# Recognition of a helical surface on TerB by a minibinder

The target was the tellurite resistance protein TerB from Cytophagales, or possibly one domain of it: MDSTTKKALLLLKSLIFHYHGLDEEEREMLEKTADSIQAKDEMEWANNFIAEDYLSAFKRSRQFLSKVFIRMNESDRVKYLMEVWEETHKKGYVTEMETTAILTLSKDWQVEKKFLERVKD

The starting binder was a minibinder of 93 residues: MSAEEELLRFLLSIVEAFRRGEKPDPESMEILSGMSDGAGELIAEALEELVVASPGKREKLVRFINLALSSAFPDMPVSTLRKIVEEVAESIS

The site lay on the target's helices, where Trp85, Leu103, Phe115, Leu116 and Val119 formed a hydrophobic patch, with the charged Glu96, Glu112, Glu117 and Lys120 nearby. The binder met it with Phe64, Leu67 and Ser71 from helix 4, Leu42 from helix 3 and Val78 from helix 5. Binder Glu45 and Glu49 formed salt bridges with target Lys120.

All structures and binding outcomes described here were predicted by computation, and none was measured. Each trial made replacements in the parent sequence, meaning the best binder up to that point.

## 1. Leu42Ile/Leu67Arg

Where Leu42Ile/Leu67Arg was made, predicted affinity fell steeply. Binder Leu67 had touched all five residues of the hydrophobic patch, and Leu42 had rested against target Leu116, Glu117 and Lys120. The variant could not be placed reliably and was dropped. Burying a charged arginine in the patch was a likely cost, although Ile42 may have contributed.

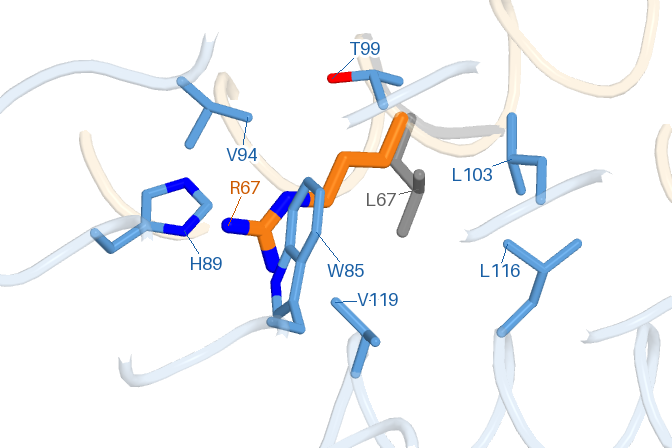
Leu67Arg laid onto the parent's pose, with the old side chain gray, the new one orange, and target residues including Trp85, Leu103 and Val119 blue. Only one of the repeated predictions is pictured each time, with dashes for its possible hydrogen bonds; some don't hold up in repeat predictions, and the text doesn't count them.

## 2. Asp37Phe/Leu67Lys

Carrying Asp37Phe/Leu67Lys, the binder was predicted to bind far worse than the parent sequence, which was retained. Loop residue Asp37 had lain near the like charge of target Glu112, so removing its carboxylate might have eased a repulsion. Yet no dependable complex emerged, plausibly because Lys67 would have had to shed its water against nonpolar side chains.

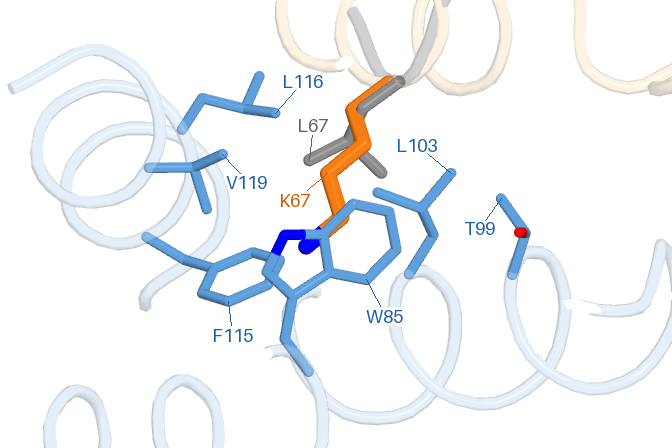
Leu67Lys laid onto the parent's pose, among target Trp85, Leu103, Phe115, Leu116 and Val119.

## 3. Leu67Ile/Val78Asn

As a result of Leu67Ile/Val78Asn, predicted affinity was gained, and the variant became the parent sequence. Ile67 touched only target Trp85 and Val119, while Asn78 stayed against target Glu96 and left Thr99.

New polar contacts appeared elsewhere: a hydrogen bond from binder Ser36 to target Glu112, a salt bridge from binder Glu41 to target Lys113, and a backbone hydrogen bond between binder Ser71 and target Lys107. Binder Glu45 lost its bridge to target Lys120, and binder Arg63 left target His89. Isoleucine, still hydrophobic but branched nearer the backbone, may have let the binder settle differently, though neither replacement was tested alone.

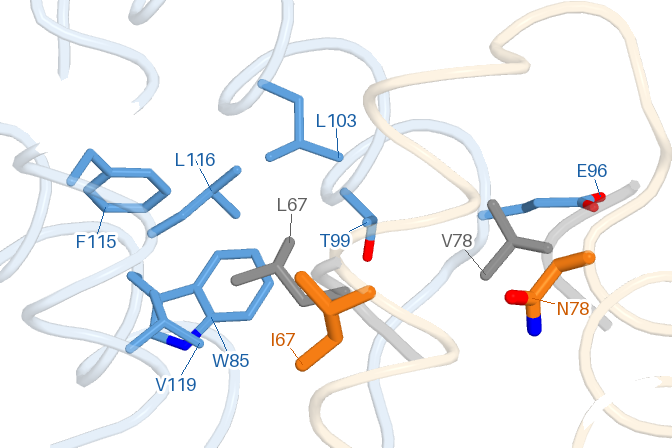
Leu67Ile/Val78Asn with target Trp85, Glu96, Thr99, Leu103 and Val119.

## 4. Glu45Lys/Phe64Met

Once Glu45Lys/Phe64Met was made, the binder was expected to grip far more loosely than the parent sequence. Phe64 had lain against target Leu116, Val119 and Lys120, while Glu45 only grazed that lysine. The variant had no well-defined placement and was discarded. Flexible methionine may have been a poor substitute for a flat ring, and Lys45 may have been repelled by target Lys120.

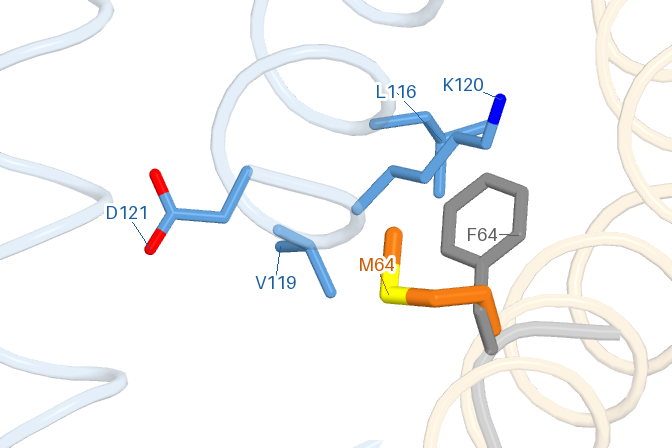
Phe64Met laid onto the parent's pose, beside target Leu116, Val119 and Lys120.

## 5. Leu42Tyr/Asn78Lys

Where Leu42Tyr/Asn78Lys was made, computed affinity dropped sharply, and the parent sequence stood. Leu42 had fitted against target Lys113, Leu116 and Glu117, and Asn78 against target Glu96. A lysine near that glutamate was reasonable on grounds of charge, but no convincing complex formed. Tyrosine may have been too bulky for the leucine's space.

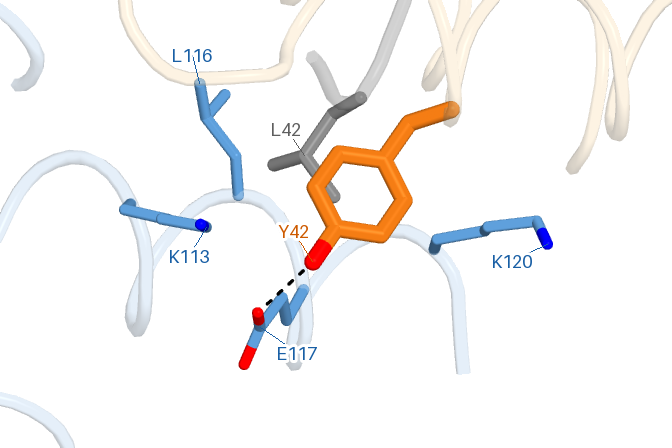
Leu42Tyr with target Lys113, Leu116, Glu117 and Lys120.

## 6. Asp37Tyr/Ser71Lys

Carrying Asp37Tyr/Ser71Lys, the binder bound much worse in the prediction and was set aside. Ser71 had touched target Leu103 and made hydrogen bonds with Glu112 and, through the backbone, Lys107. Binder Asp37 had made only glancing contact. The variant's position was uncertain, but a long cationic side chain at 71 could have crowded this close approach and repelled target Lys107.

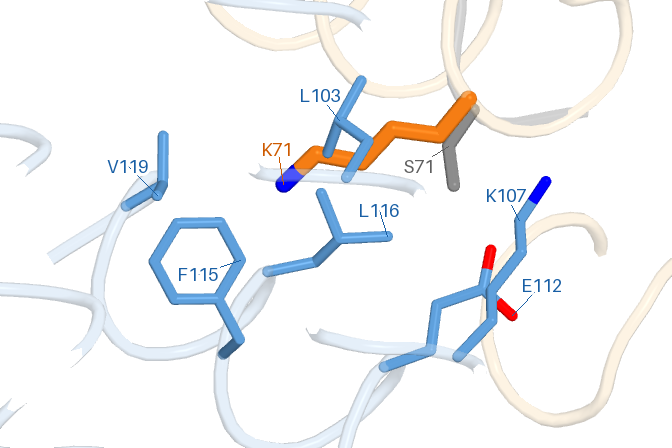
Ser71Lys laid onto the parent's pose, near target Leu103, Lys107 and Glu112.

## 7. Phe64Trp/Ala68Tyr

As a result of Phe64Trp/Ala68Tyr, much predicted affinity was lost, and neither replacement was kept. Both positions faced target Leu116 from successive turns of helix 4, Phe64 in full contact and Ala68 just within reach. No reliable binding mode remained, perhaps because two enlarged side chains held the helix away from the patch.

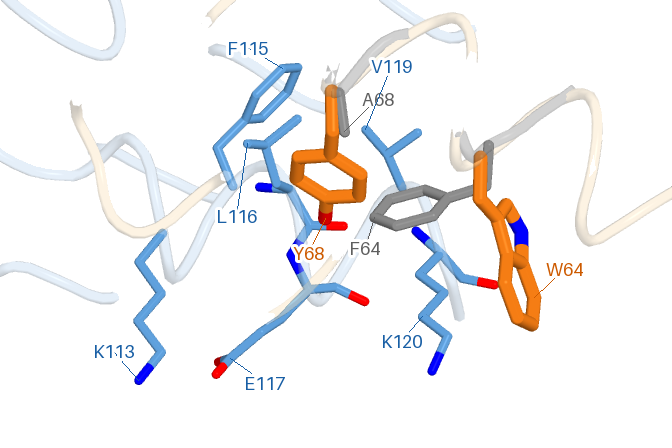
Phe64Trp/Ala68Tyr laid onto the parent's pose, against target Phe115, Leu116, Val119 and Lys120.

## 8. Ser36Gly/Ile67Ser

Once Ser36Gly/Ile67Ser was made, the modelled grip was far looser than that of the parent sequence, which was retained. Glycine lacked the hydroxyl of Ser36, a hydrogen-bond partner of target Glu112. Small, polar Ser67 offered little of the surface that isoleucine had presented to target Trp85 and Val119. Either loss could explain why the variant found no settled position.

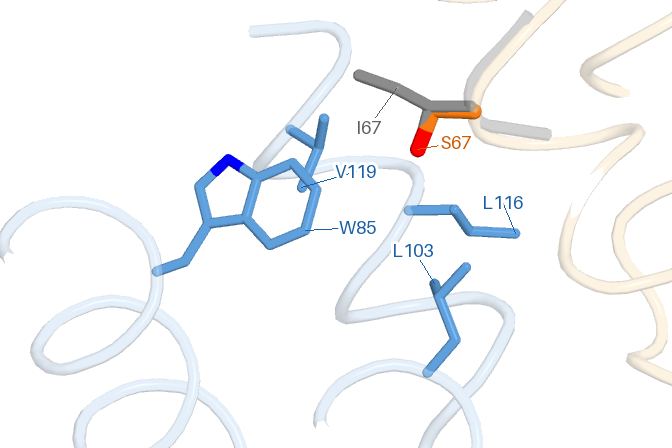
Ile67Ser laid onto the parent's pose, with target Trp85, Leu103, Leu116 and Val119.

## 9. Ser28Asp/Ser71Ala

Where Ser28Asp/Ser71Ala was made, predicted affinity was roughly preserved, and the parent sequence stayed unchanged. Position 28, in helix 2, had no persistent target contact before or after. Ala71 kept the packing against target Leu103 and the backbone hydrogen bond with Lys107, losing only the bond to Glu112. Small size therefore seemed to matter more at 71 than the hydroxyl.

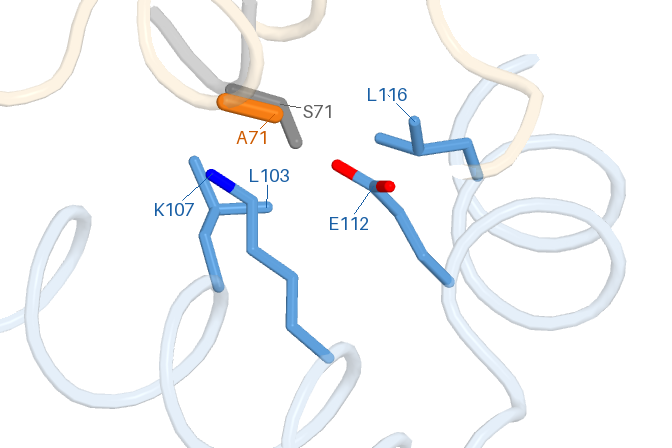
Ser71Ala with target Leu103, Lys107, Glu112 and Leu116.

## 10. Ser36Gly/Phe64Tyr

Carrying Ser36Gly/Phe64Tyr, the binder was computed to bind far worse than the parent sequence and was dropped. No trustworthy complex was obtained. Tyrosine added a hydroxyl to the ring that had met target Leu116, Val119 and Lys120, and such a group is costly to bury without a partner. However, losing Ser36 and its bond to target Glu112 could also have been responsible, as in trial 8.

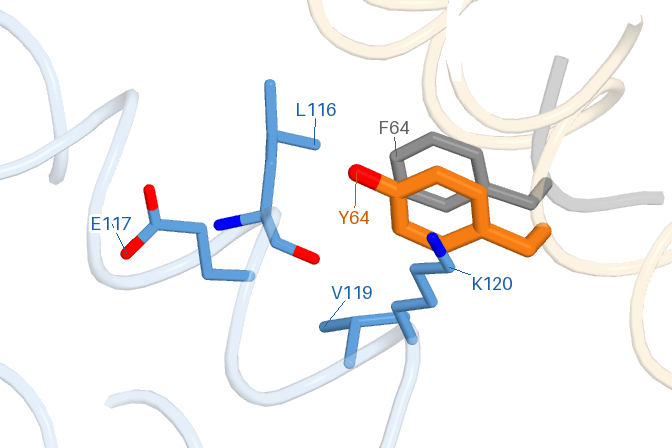
Phe64Tyr with target Leu116, Glu117, Val119 and Lys120.

## 11. Glu41Asp/Leu42Glu

As a result of Glu41Asp/Leu42Glu, modelled affinity suffered a large loss, and the variant, which lacked a clear binding mode, was discarded. Asp41 shortened the side chain that had reached target Lys113. Glu42 put a carboxylate where leucine had touched target Leu116 and Glu117, probably exchanging nonpolar packing for charge repulsion.

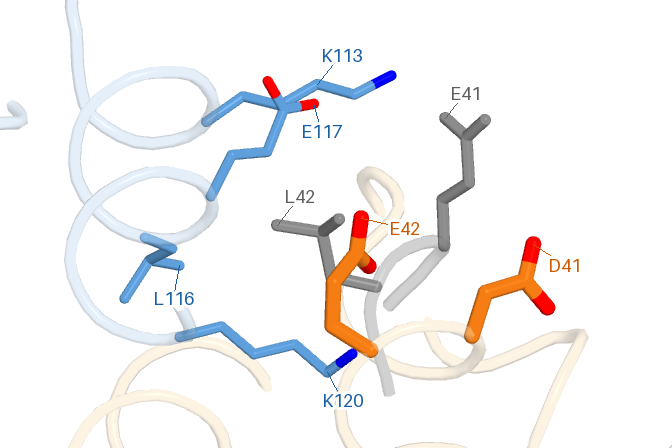
Glu41Asp/Leu42Glu with target Lys113, Leu116, Glu117 and Lys120.

## 12. Ser36Thr/Glu41Pro

Once Ser36Thr/Glu41Pro was made, the binder was predicted to hold the target much more loosely, and the parent sequence stood. Neither new residue kept a steady contact, so the links to target Glu112 and Lys113 from these positions disappeared, as did the backbone bond between binder Ser71 and target Lys107. Binder Glu45 regained its bridge to target Lys120, and binder Arg63 met target Trp85 and hydrogen-bonded to His89, evidently without compensating. Proline may also have disturbed helix 3.

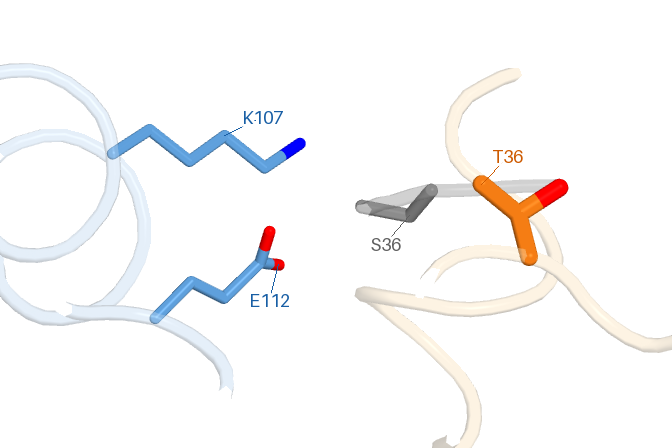
Ser36Thr with target Lys107 and Glu112.

## 13. Gly38Leu/Pro77Glu

Where Gly38Leu/Pro77Glu was made, predicted affinity fell heavily, and the variant, with no secure placement, was not kept. The contacts did not explain this: Gly38 had only brushed target Lys113, and Pro77 had no lasting contact. Glycine and proline have unusual backbone preferences, so the shapes of their loops may have depended on them.

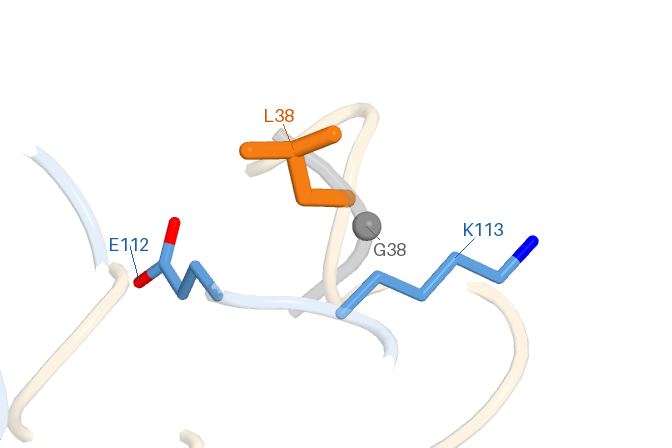
Gly38Leu with target Glu112 and Lys113.

## 14. Phe64Ala/Asn78Asp

Carrying Phe64Ala/Asn78Asp, the binder was expected to bind far worse than the parent sequence and was set aside. Alanine removed the ring that had covered target Leu116, Val119 and Lys120, while Asp78 introduced a negative charge at the position facing target Glu96. Either could account for the absence of a credible complex.

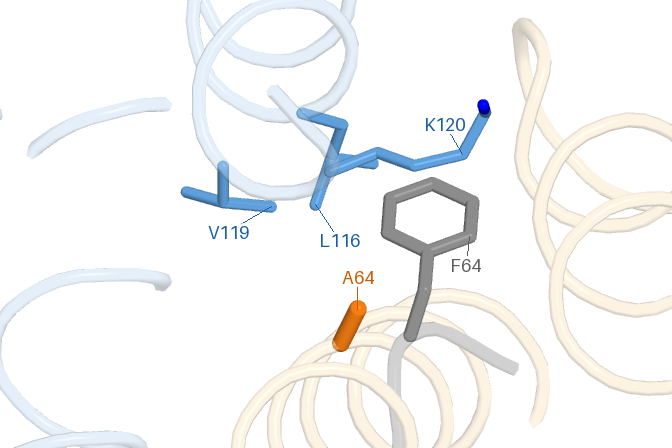
Phe64Ala with target Leu116, Val119 and Lys120.

## 15. Ala46Leu/Phe64Leu

As a result of Ala46Leu/Phe64Leu, a great deal of computed affinity was lost, and the parent sequence was retained. The binder could no longer be positioned with confidence. Leu64 remained hydrophobic but may not have matched the ring's fit against target Leu116 and Val119. Leu46 could also have crowded target Lys120, which alanine had scarcely reached.

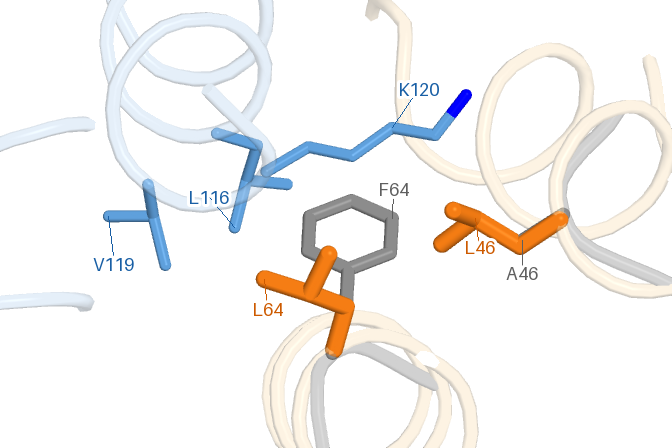
Ala46Leu/Phe64Leu laid onto the parent's pose, beside target Leu116, Val119 and Lys120.

## 16. Phe10Leu/Asp37Asn

Once Phe10Leu/Asp37Asn was made, the binder was predicted to grip more tightly, and it became the parent sequence. Asp37 had only skirted target Glu112 and Lys113, whereas Asn37 made a backbone hydrogen bond with Glu112. Binder Ile67 also gained contact with target Leu103. Removing the charge with little change in size plausibly let the loop approach the glutamate. Position 10, in helix 1, made no steady target contact in either form, but an indirect contribution could not be excluded.

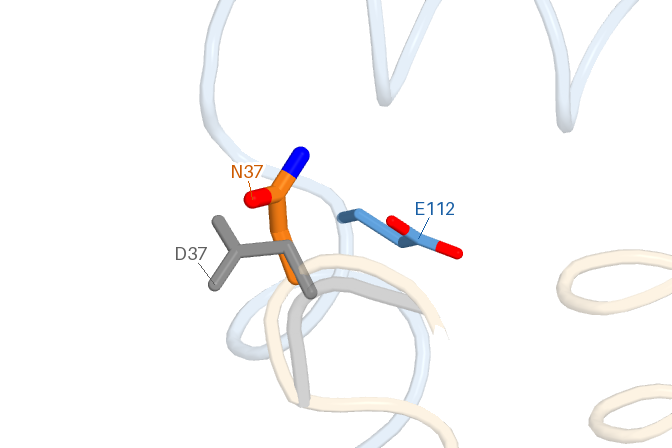
Asp37Asn with target Glu112.

## 17. Glu41Asp/Leu42Ile

Where Glu41Asp/Leu42Ile was made, predicted affinity sank far below that of the new parent sequence, which was kept. Asp41 preserved the salt bridge with target Lys113, and Ile42 still touched target Lys113 and Glu117, but it lost Leu116. The binder shifted, and its Ile67 parted from target Val119. This suggested that altered branching at 42 mattered more than shortening at 41, although the two were not separated.

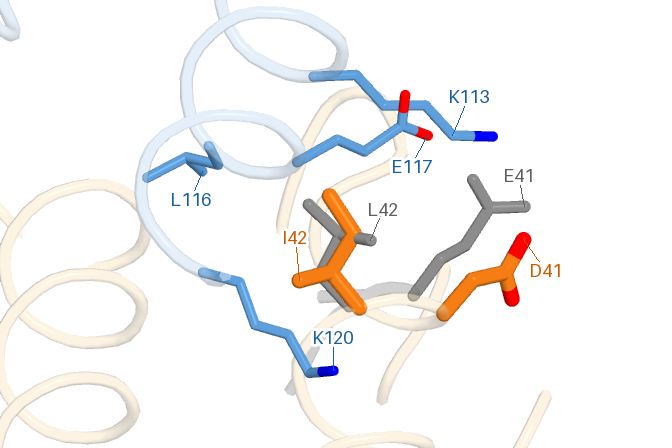
Glu41Asp/Leu42Ile with target Lys113, Leu116, Glu117 and Lys120.

## The resulting binder

The best design came from trial 16 and carried Phe10Leu/Asp37Asn/Leu67Ile/Val78Asn: MSAEEELLRLLLSIVEAFRRGEKPDPESMEILSGMSNGAGELIAEALEELVVASPGKREKLVRFINIALSSAFPDMPNSTLRKIVEEVAESIS

It was predicted to bind far better than the starting binder, and its interface was modelled with confidence.

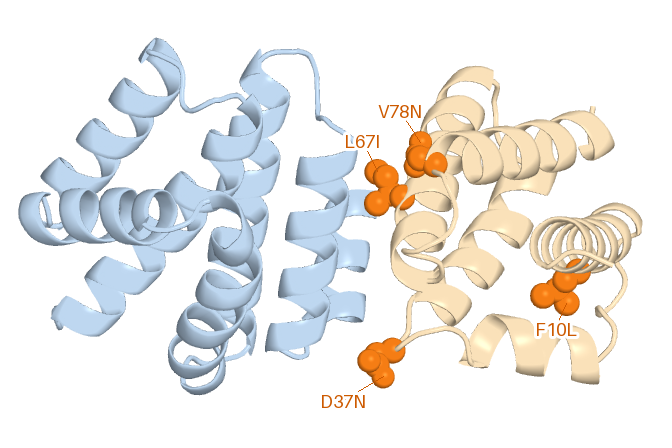
The whole final complex, with the target pale blue, the binder pale orange and side chains that differ from the start as orange spheres.

## What the target asked of a binder

The predictions favored a closely fitted hydrophobic center: binder Leu42 against target Leu116, binder Phe64 against target Leu116, Val119 and Lys120, and binder Ile67 against target Trp85, Leu103 and Val119. A small residue at binder position 71, serine or alanine, suited the approach to target Leu103 and Lys107.

Around this center they favored neutral polar residues near the target's glutamates, with binder Ser36 and Asn37 at Glu112 and binder Asn78 at Glu96. The target's Lys113 and Lys120 were met by acidic residues, binder Glu41 and Glu49 respectively.

Because replacements came in pairs, the preferences at single positions remained inferences. With that reservation, the predictions argued against charged or small polar side chains at binder position 67, a long cation at 71, and the loss of Ser36 or of the loop residues Gly38 and Pro77. Every variant that replaced Leu42 or Phe64, even conservatively, fared far worse, suggesting that this surface required a matching shape as well as hydrophobic character.